# Shaping a minibinder for an Emticicia PqqD family protein

Our target is a PqqD family protein from Emticicia: MYAINENRILLTELGDEGILFDLQTNDYVSLNETLFKIMKGIEQGNNIDAIIEQLCNEFQVSEADCRADVNLALTELEAKTYIVKCVS

We start from this minibinder: RRVRFGELPPDAEDVIELIAERVREGEDVSLGAPPNSGQFALRFNDEGVTIIVDYKRRKLVFLSDSGAASYDLSDEDIEDLRLIKEFVERR

Folding the sequences together gives this model.
Amino acid sequence: MYAINENRILLTELGDEGILFDLQTNDYVSLNETLFKIMKGIEQGNNIDAIIEQLCNEFQVSEADCRADVNLALTELEAKTYIVKCVS
Amino acid sequence: RRVRFGELPPDAEDVIELIAERVREGEDVSLGAPPNSGQFALRFNDEGVTIIVDYKRRKLVFLSDSGAASYDLSDEDIEDLRLIKEFVERR
Repeated sequence: MYAINENRILLTELGDEGILFDLQTNDYVSLNETLFKIMKGIEQGNNIDAIIEQLCNEFQVSEADCRADVNLALTELEAKTYIVKCVS
Repeated sequence: RRVRFGELPPDAEDVIELIAERVREGEDVSLGAPPNSGQFALRFNDEGVTIIVDYKRRKLVFLSDSGAASYDLSDEDIEDLRLIKEFVERR
């Protein structure tokens, strides 16, 4: 289970896309629709399996491919400390 | 002596003054962020500037081609931004 590191980033929805602003570095990126939906799912408290299921249904891609892409994104986001593992 | 959006304003009050001036002048501005998200956003399309207000964090984020910055918001700043949002919504 992951959570948004709210002290590190600010996430803003603009249509189907989003902006991720790094409050420490003042860097920002535009999130494509897929990555934005991953981040919103994490923000809403959904577990990763639920997020993968939603993405697979919405984009009609294989579960295996979707899981691989999500896990890669999670690894990169965690490495930057934009998301953190929940301790509970 | 008019501060242009291409420069990073030194504080939140200067950002708010720039926003208010542009909105009153009828600049092409789009509202972003969902209602009830605890945020609102303004996109000044001709200038390529995006302003994000996060009420929970009390932060204003200024995004431009020249760079990006964030600012802490006072209670007065938040009230001013709320009034600006209402004005844009009614246009």

Every structure and outcome here is computed by a prediction model rather than measured, so real binding may differ.

## The binder's sheet

Our first candidate makes three substitutions in the binder, G32→S, K59→I and L63→I, and predicted affinity is higher. On strand 1, G32 only grazes target L14, whereas serine rests against it and hydrogen-bonds to the backbone of target E13. On strand 4, I59 brushes target L10 and L23, while I63 keeps target Y28 and trades F21 for I19. Binder A33 loses its backbone bond to target E13, and binder R57 stops packing against target E6. We cannot apportion the credit, but all three substitutions carry forward into the reference, our best design so far.

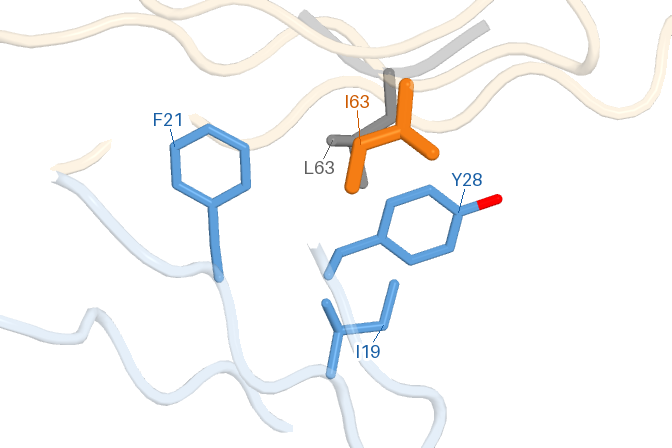
Here is L63→I beside target I19, F21 and Y28, with the old side chain gray, the new one orange and target residues blue. Throughout, dashed lines are the polar contacts of just the one model drawn; the discussion ignores those that don't recur across predictions.

## Around target E6 to T12

Next come Q39→H and R57→K, and computed binding goes down sharply. In the reference, Q39 on strand 2 hydrogen-bonds to target T12 and the L11 backbone, while R57, in a loop, bonds to the backbone of target E6 and I9. Histidine merely leans on T12, and lysine loses I9. Lysine's single amine probably cannot bridge backbone groups as arginine's broad tip does.

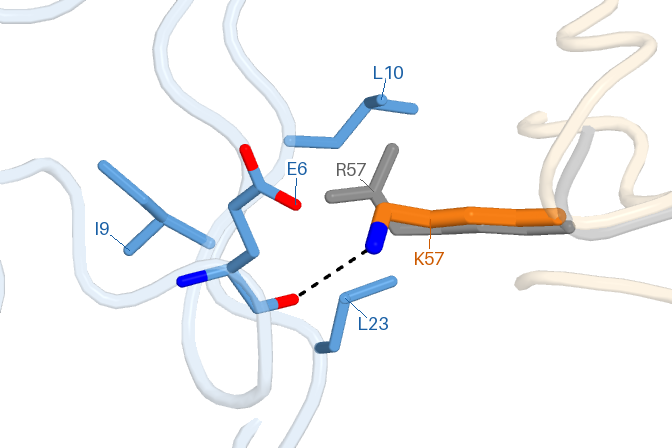
R57→K appears with target E6, I9, L10 and L23.

With Q39→R, I52→N and S70→Q, the candidate ranks far worse. R39 keeps the bond to target L11 and forms a salt bridge with target E43, but leaves T12. On strand 3, N52 adds a hydrogen bond to target T12, where isoleucine simply packs. On strand 5, Q70 exchanges target F21 for bonds to N26 and the L23 backbone. Notice that new polar contacts need not repay what they displace.

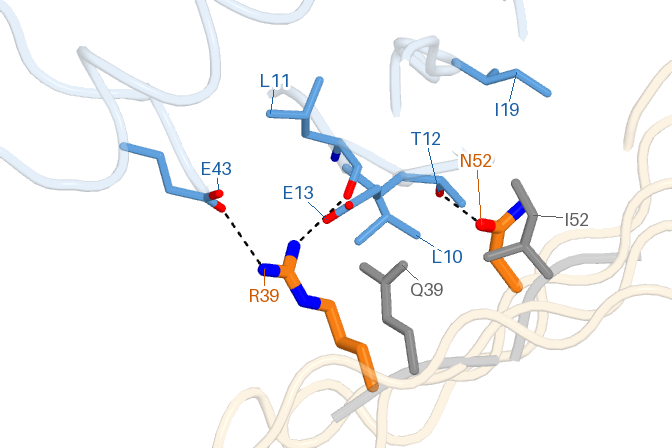
Q39→R and I52→N are shown with target L10 through E13, I19 and E43.

Pairing R43→Y with R57→L is predicted to diminish binding. Tyrosine on strand 2 gives up arginine's faint contact with target L14 and I19. L57 still meets target L23, but loses L10 and cannot hydrogen-bond to the E6 and I9 backbone, which seems the likelier cost.

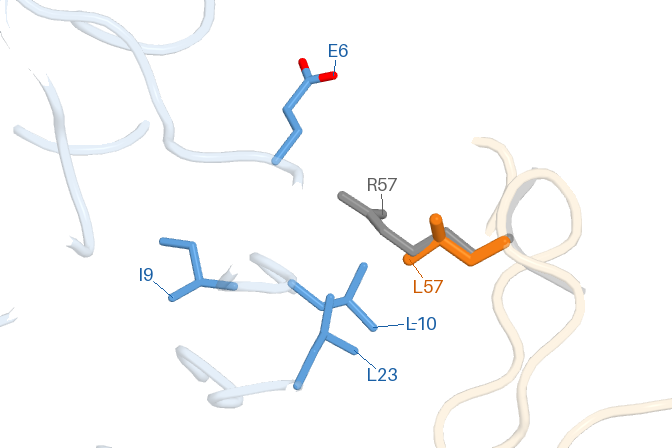
We see R57→L alongside target E6, I9, L10 and L23.

## Strand 5 and the target's aromatic rings

Now take A68→T, A69→T and S70→T: predicted affinity is lower. Binder position 68 shifts from target Y28 to F21, position 69 loses its fleeting contacts, and position 70 only skims the F21 ring that serine rests on. A run of branched side chains may fit poorly against these rings.

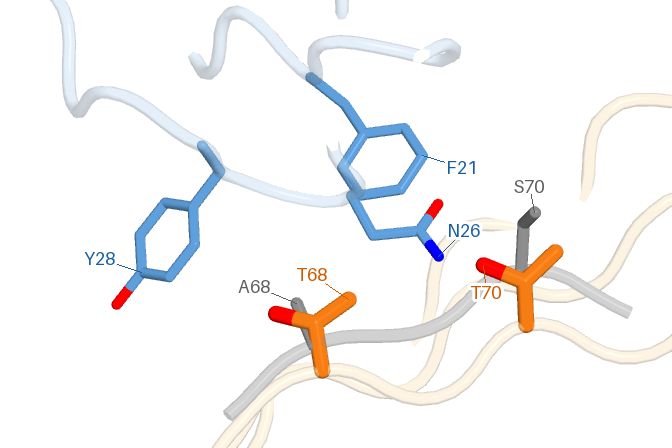
A68→T and S70→T are drawn with target F21, N26 and Y28.

The candidate carrying Q39→D, A68→I and S70→I ranks far worse. Both isoleucines lie against target F21, and I68 retains Y28, so the aromatic contacts survive. The shorter, charged D39, however, loses glutamine's hold on target L11 and T12 entirely. That loss is a plausible cause, although bulk on strand 5 could contribute.

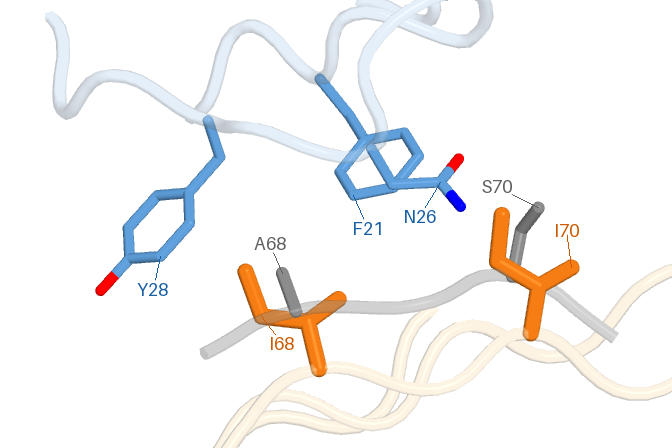
This view shows A68→I and S70→I with target F21, N26 and Y28.

## The central strands and the adjoining loop

When we combine Q39→L, I52→A and I63→V, computed binding drops steeply. The model finds no reliable placement for this binder, so we have no new contacts to read. Chemically, leucine lacks the amide that bonds to target L11 and T12, while alanine and valine offer less surface to target T12, I19 and Y28.

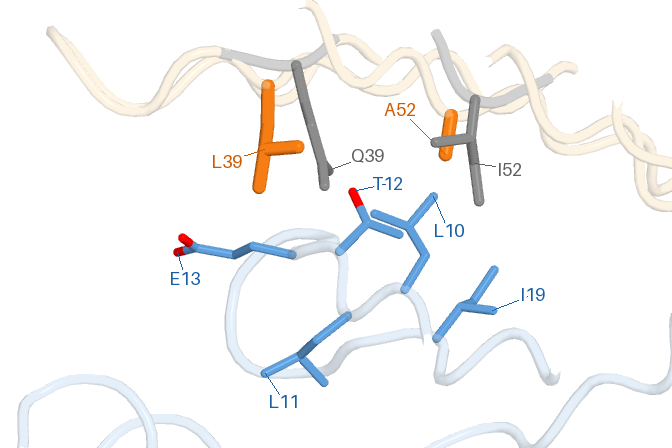
Q39→L and I52→A appear with target L10 through E13 and I19.

For Q39→I with R57→L, predicted affinity is much lower. The bound arrangement is uncertain, but neither hydrophobic side chain can supply the original hydrogen bonds to target E6, I9, L11 and T12. We can infer that those bonds help position the binder.

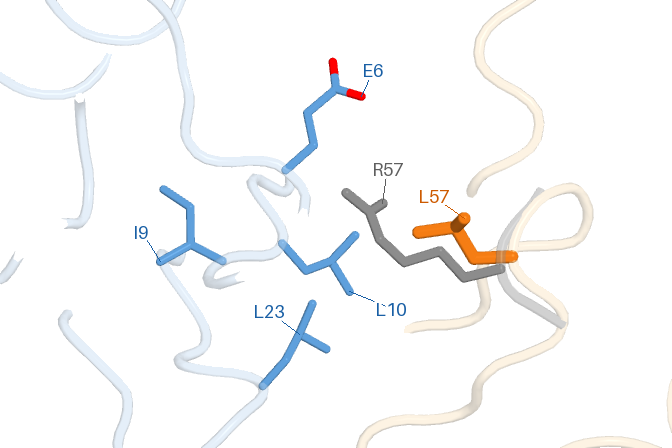
R57→L is overlaid on the reference pose, with target E6, I9, L10 and L23.

Q39→M and V61→W together are predicted to diminish binding greatly. Again, no dependable complex emerges. Methionine has roughly glutamine's reach without its amide, and tryptophan on strand 4 might crowd the spot where valine meets target F21. Either could be responsible.

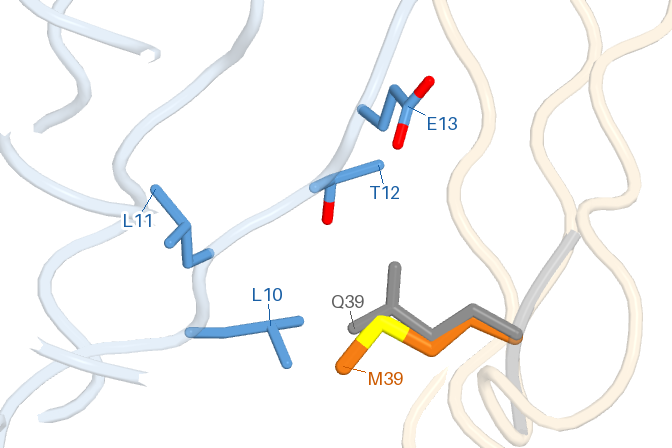
Q39→M is placed on the reference pose beside target L10 through E13.

Our next candidate, with A41→H, R57→Y and I63→H, ranks far worse. Its position on the target is unresolved. In the reference, A41 on strand 2 lightly touches target T12 and L14, R57 bonds to the target backbone, and I63 covers target I19 and Y28. Rigid, partly polar rings may be poor substitutes in these roles.

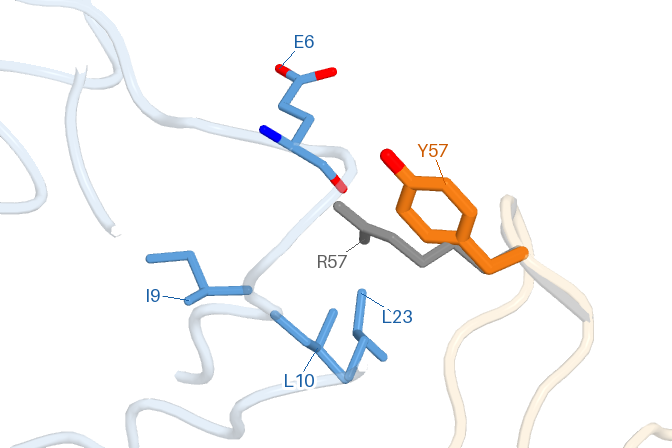
R57→Y is superimposed on the reference pose near target E6, I9, L10 and L23.

With Q39→M and K56→D, computed binding goes down a long way. M39 stays against target T12, but without glutamine's hydrogen bonds. In the loop, K56 grazes target E6, while aspartate makes no lasting contact and shares that glutamate's negative charge. Both the missing bonds and the charge reversal may matter.

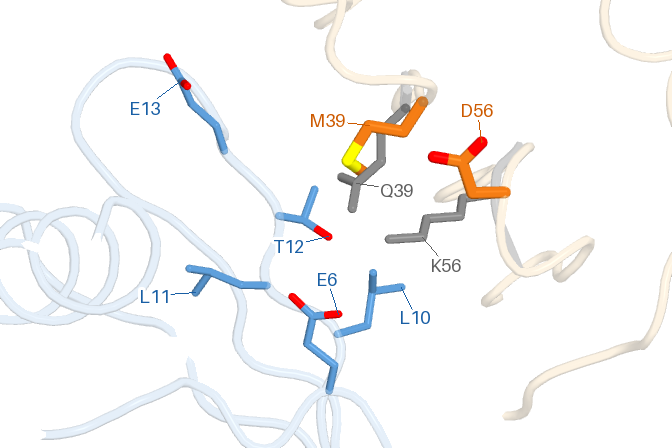
Q39→M and K56→D are shown with target E6 and L10 through E13.

## Around target T12 to G15

Now consider P34→Y, R43→H and I59→V, for which predicted affinity is far lower. In its loop, Y34 keeps proline's contact with target E13 and bonds to that residue's backbone, but binder S32 loses its own bond there. H43 and V59 retain only glancing contacts, with target L14 and L23 respectively. Elsewhere, binder S37 gains a bond to target K40, and binder A68 reaches target F21. These exchanges do not readily explain so large a drop.

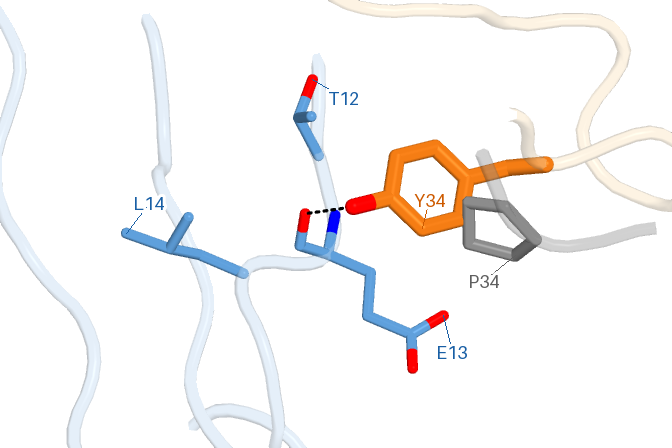
We see P34→Y beside target T12, E13 and L14.

The pair Q39→H and I52→A ranks worse. This time histidine hydrogen-bonds to target T12 and touches L10, though glutamine's bond to the L11 backbone is still missing. A52 remains against T12, and binder I63 and A68 gain target F21. Perhaps a smaller neighbour lets histidine settle in, which would fit a milder loss than in the earlier histidine candidate.

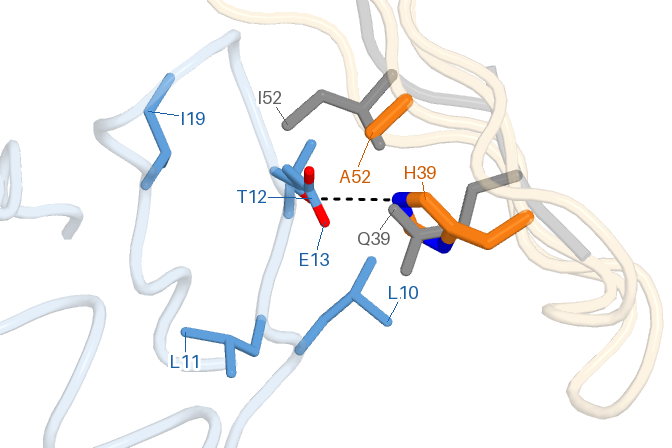
Q39→H and I52→A are drawn with target L10 through E13 and I19.

Introduce S32→K and A69→L, and computed binding goes down. Lysine lies along target L14 and G15 but lacks serine's bond to the E13 backbone. L69 loses alanine's light touch on target F21 and N26, although binder A68 picks up F21. A short hydroxyl seems better suited to that backbone than a long, flexible amine.

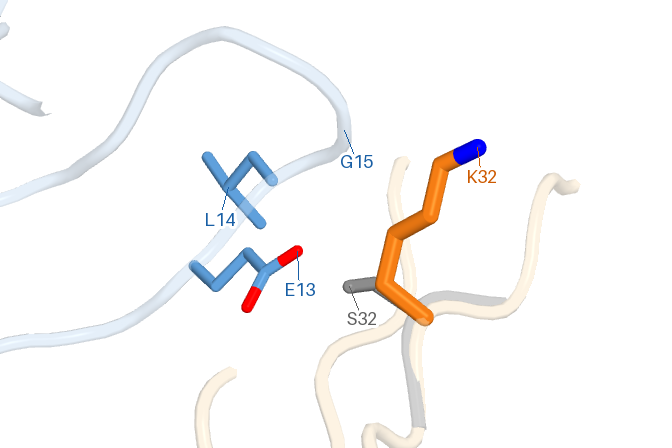
S32→K appears with target E13, L14 and G15.

## The target surface from I19 to Y28

With A68→G, A69→I and S70→A, predicted affinity is about the same, and the reference stays. G68 gives up target Y28 but makes a backbone-to-backbone hydrogen bond with N26. Binder position 69 remains peripheral, and A70 touches target F21 more lightly than serine does. The new bond may offset the lost packing.

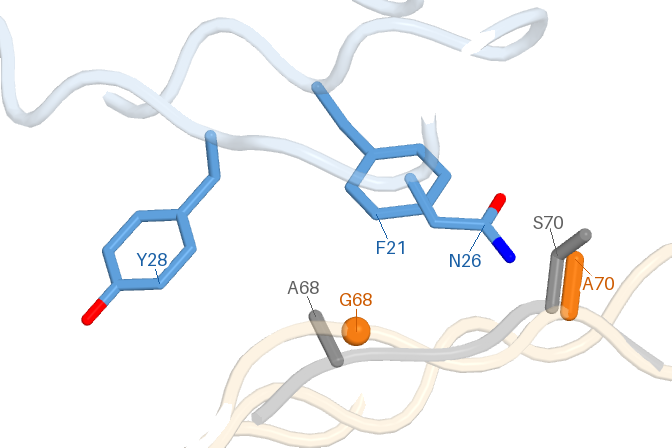
Here are A68→G and S70→A with target F21, N26 and Y28.

Together, I52→T, R57→L and A68→E are predicted to diminish binding severely. T52 gains a hydrogen bond to target T12 while binder Q39 loses its own, and L57 forfeits the backbone bonds to target E6 and I9. Binder E68 adds target F21 to its Y28 contact, but brings negative charge near target D27. Repulsion may compound the lost bonds.

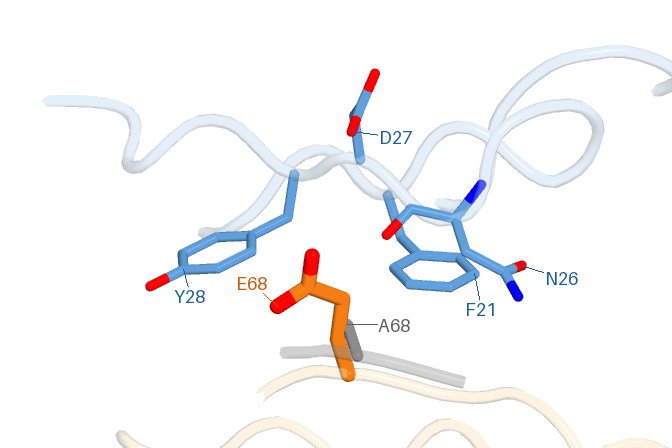
A68→E is shown among target F21, N26, D27 and Y28.

Together, R1→S and S70→A are predicted to boost binding, and both carry forward into a new reference. Binder position 1 has no stable target contact before or after, and A70 sits against target F21 as serine does. A methyl group may suit that nonpolar ring better than a hydroxyl, but the contacts do not explain the gain, and neither substitution is tested alone.

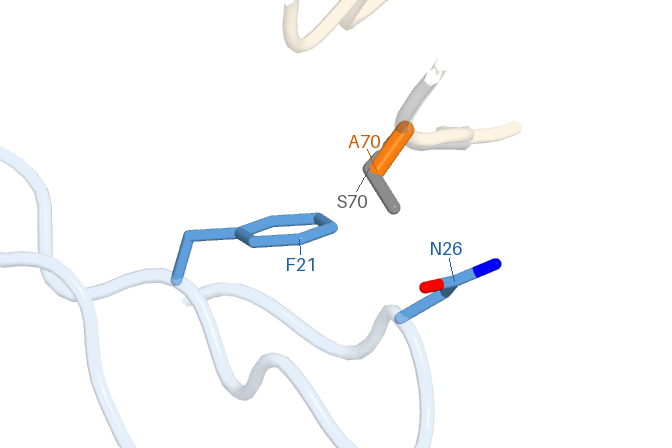
This view shows S70→A with target F21 and N26.

Against this reference, the candidate with I63→M, S64→M and A69→R ranks worse. M63 keeps target I19 and Y28, and position 64 goes from grazing Y28 to bonding with it through the binder's backbone. R69 retains only a slight contact with target N26. Meanwhile, binder T50 loses target I19 and binder R57 loses target L23, suggesting that the longer side chains disturb the wider fit.

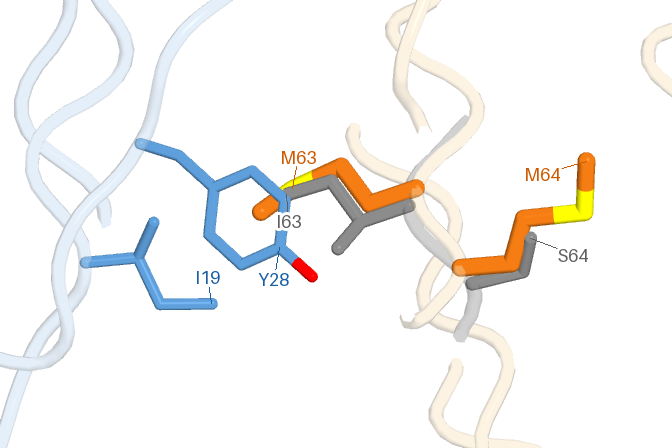
I63→M and S64→M appear beside target I19 and Y28.

## The whole interface

Our best design overall carries R1→S, G32→S, K59→I, L63→I and S70→A. It ranks far better than the start, and its interface is predicted with confidence.

Its sequence is: SRVRFGELPPDAEDVIELIAERVREGEDVSLSAPPNSGQFALRFNDEGVTIIVDYKRRILVFISDSGAAAYDLSDEDIEDLRLIKEFVERR

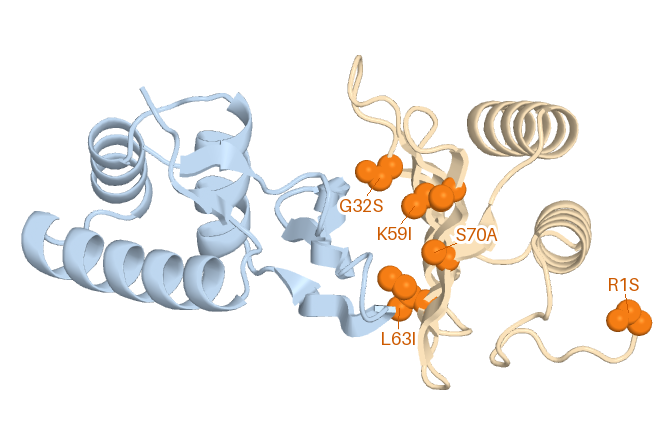
The final complex shows the target in pale blue and the binder in pale orange, with side chains that differ from the start as orange spheres.

So what does this target want? The predictions favor side chains that hydrogen-bond to its exposed backbone: binder Q39 to target L11, with a further bond to T12; binder R57 to target E6 and I9; and binder S32 to target E13. Every candidate replacing one of these ranks lower, though always with other substitutions present.

Around those bonds, the predictions favor compact, mostly hydrophobic packing: binder I52 on target T12, T50 and I63 on target I19, V61 and A70 on target F21, and I63 and A68 on target Y28. Binder P34 and D54 rest on target E13 and L10 respectively, and the positively charged binder K56 forms a salt bridge with target E6.

The predictions argue against hydrophobic replacements at binder positions 39 and 57, acidic side chains near target E6 or D27, and added bulk facing the target's aromatic rings. Above all, they favor keeping the existing bonds to the target's backbone over trading them for new contacts.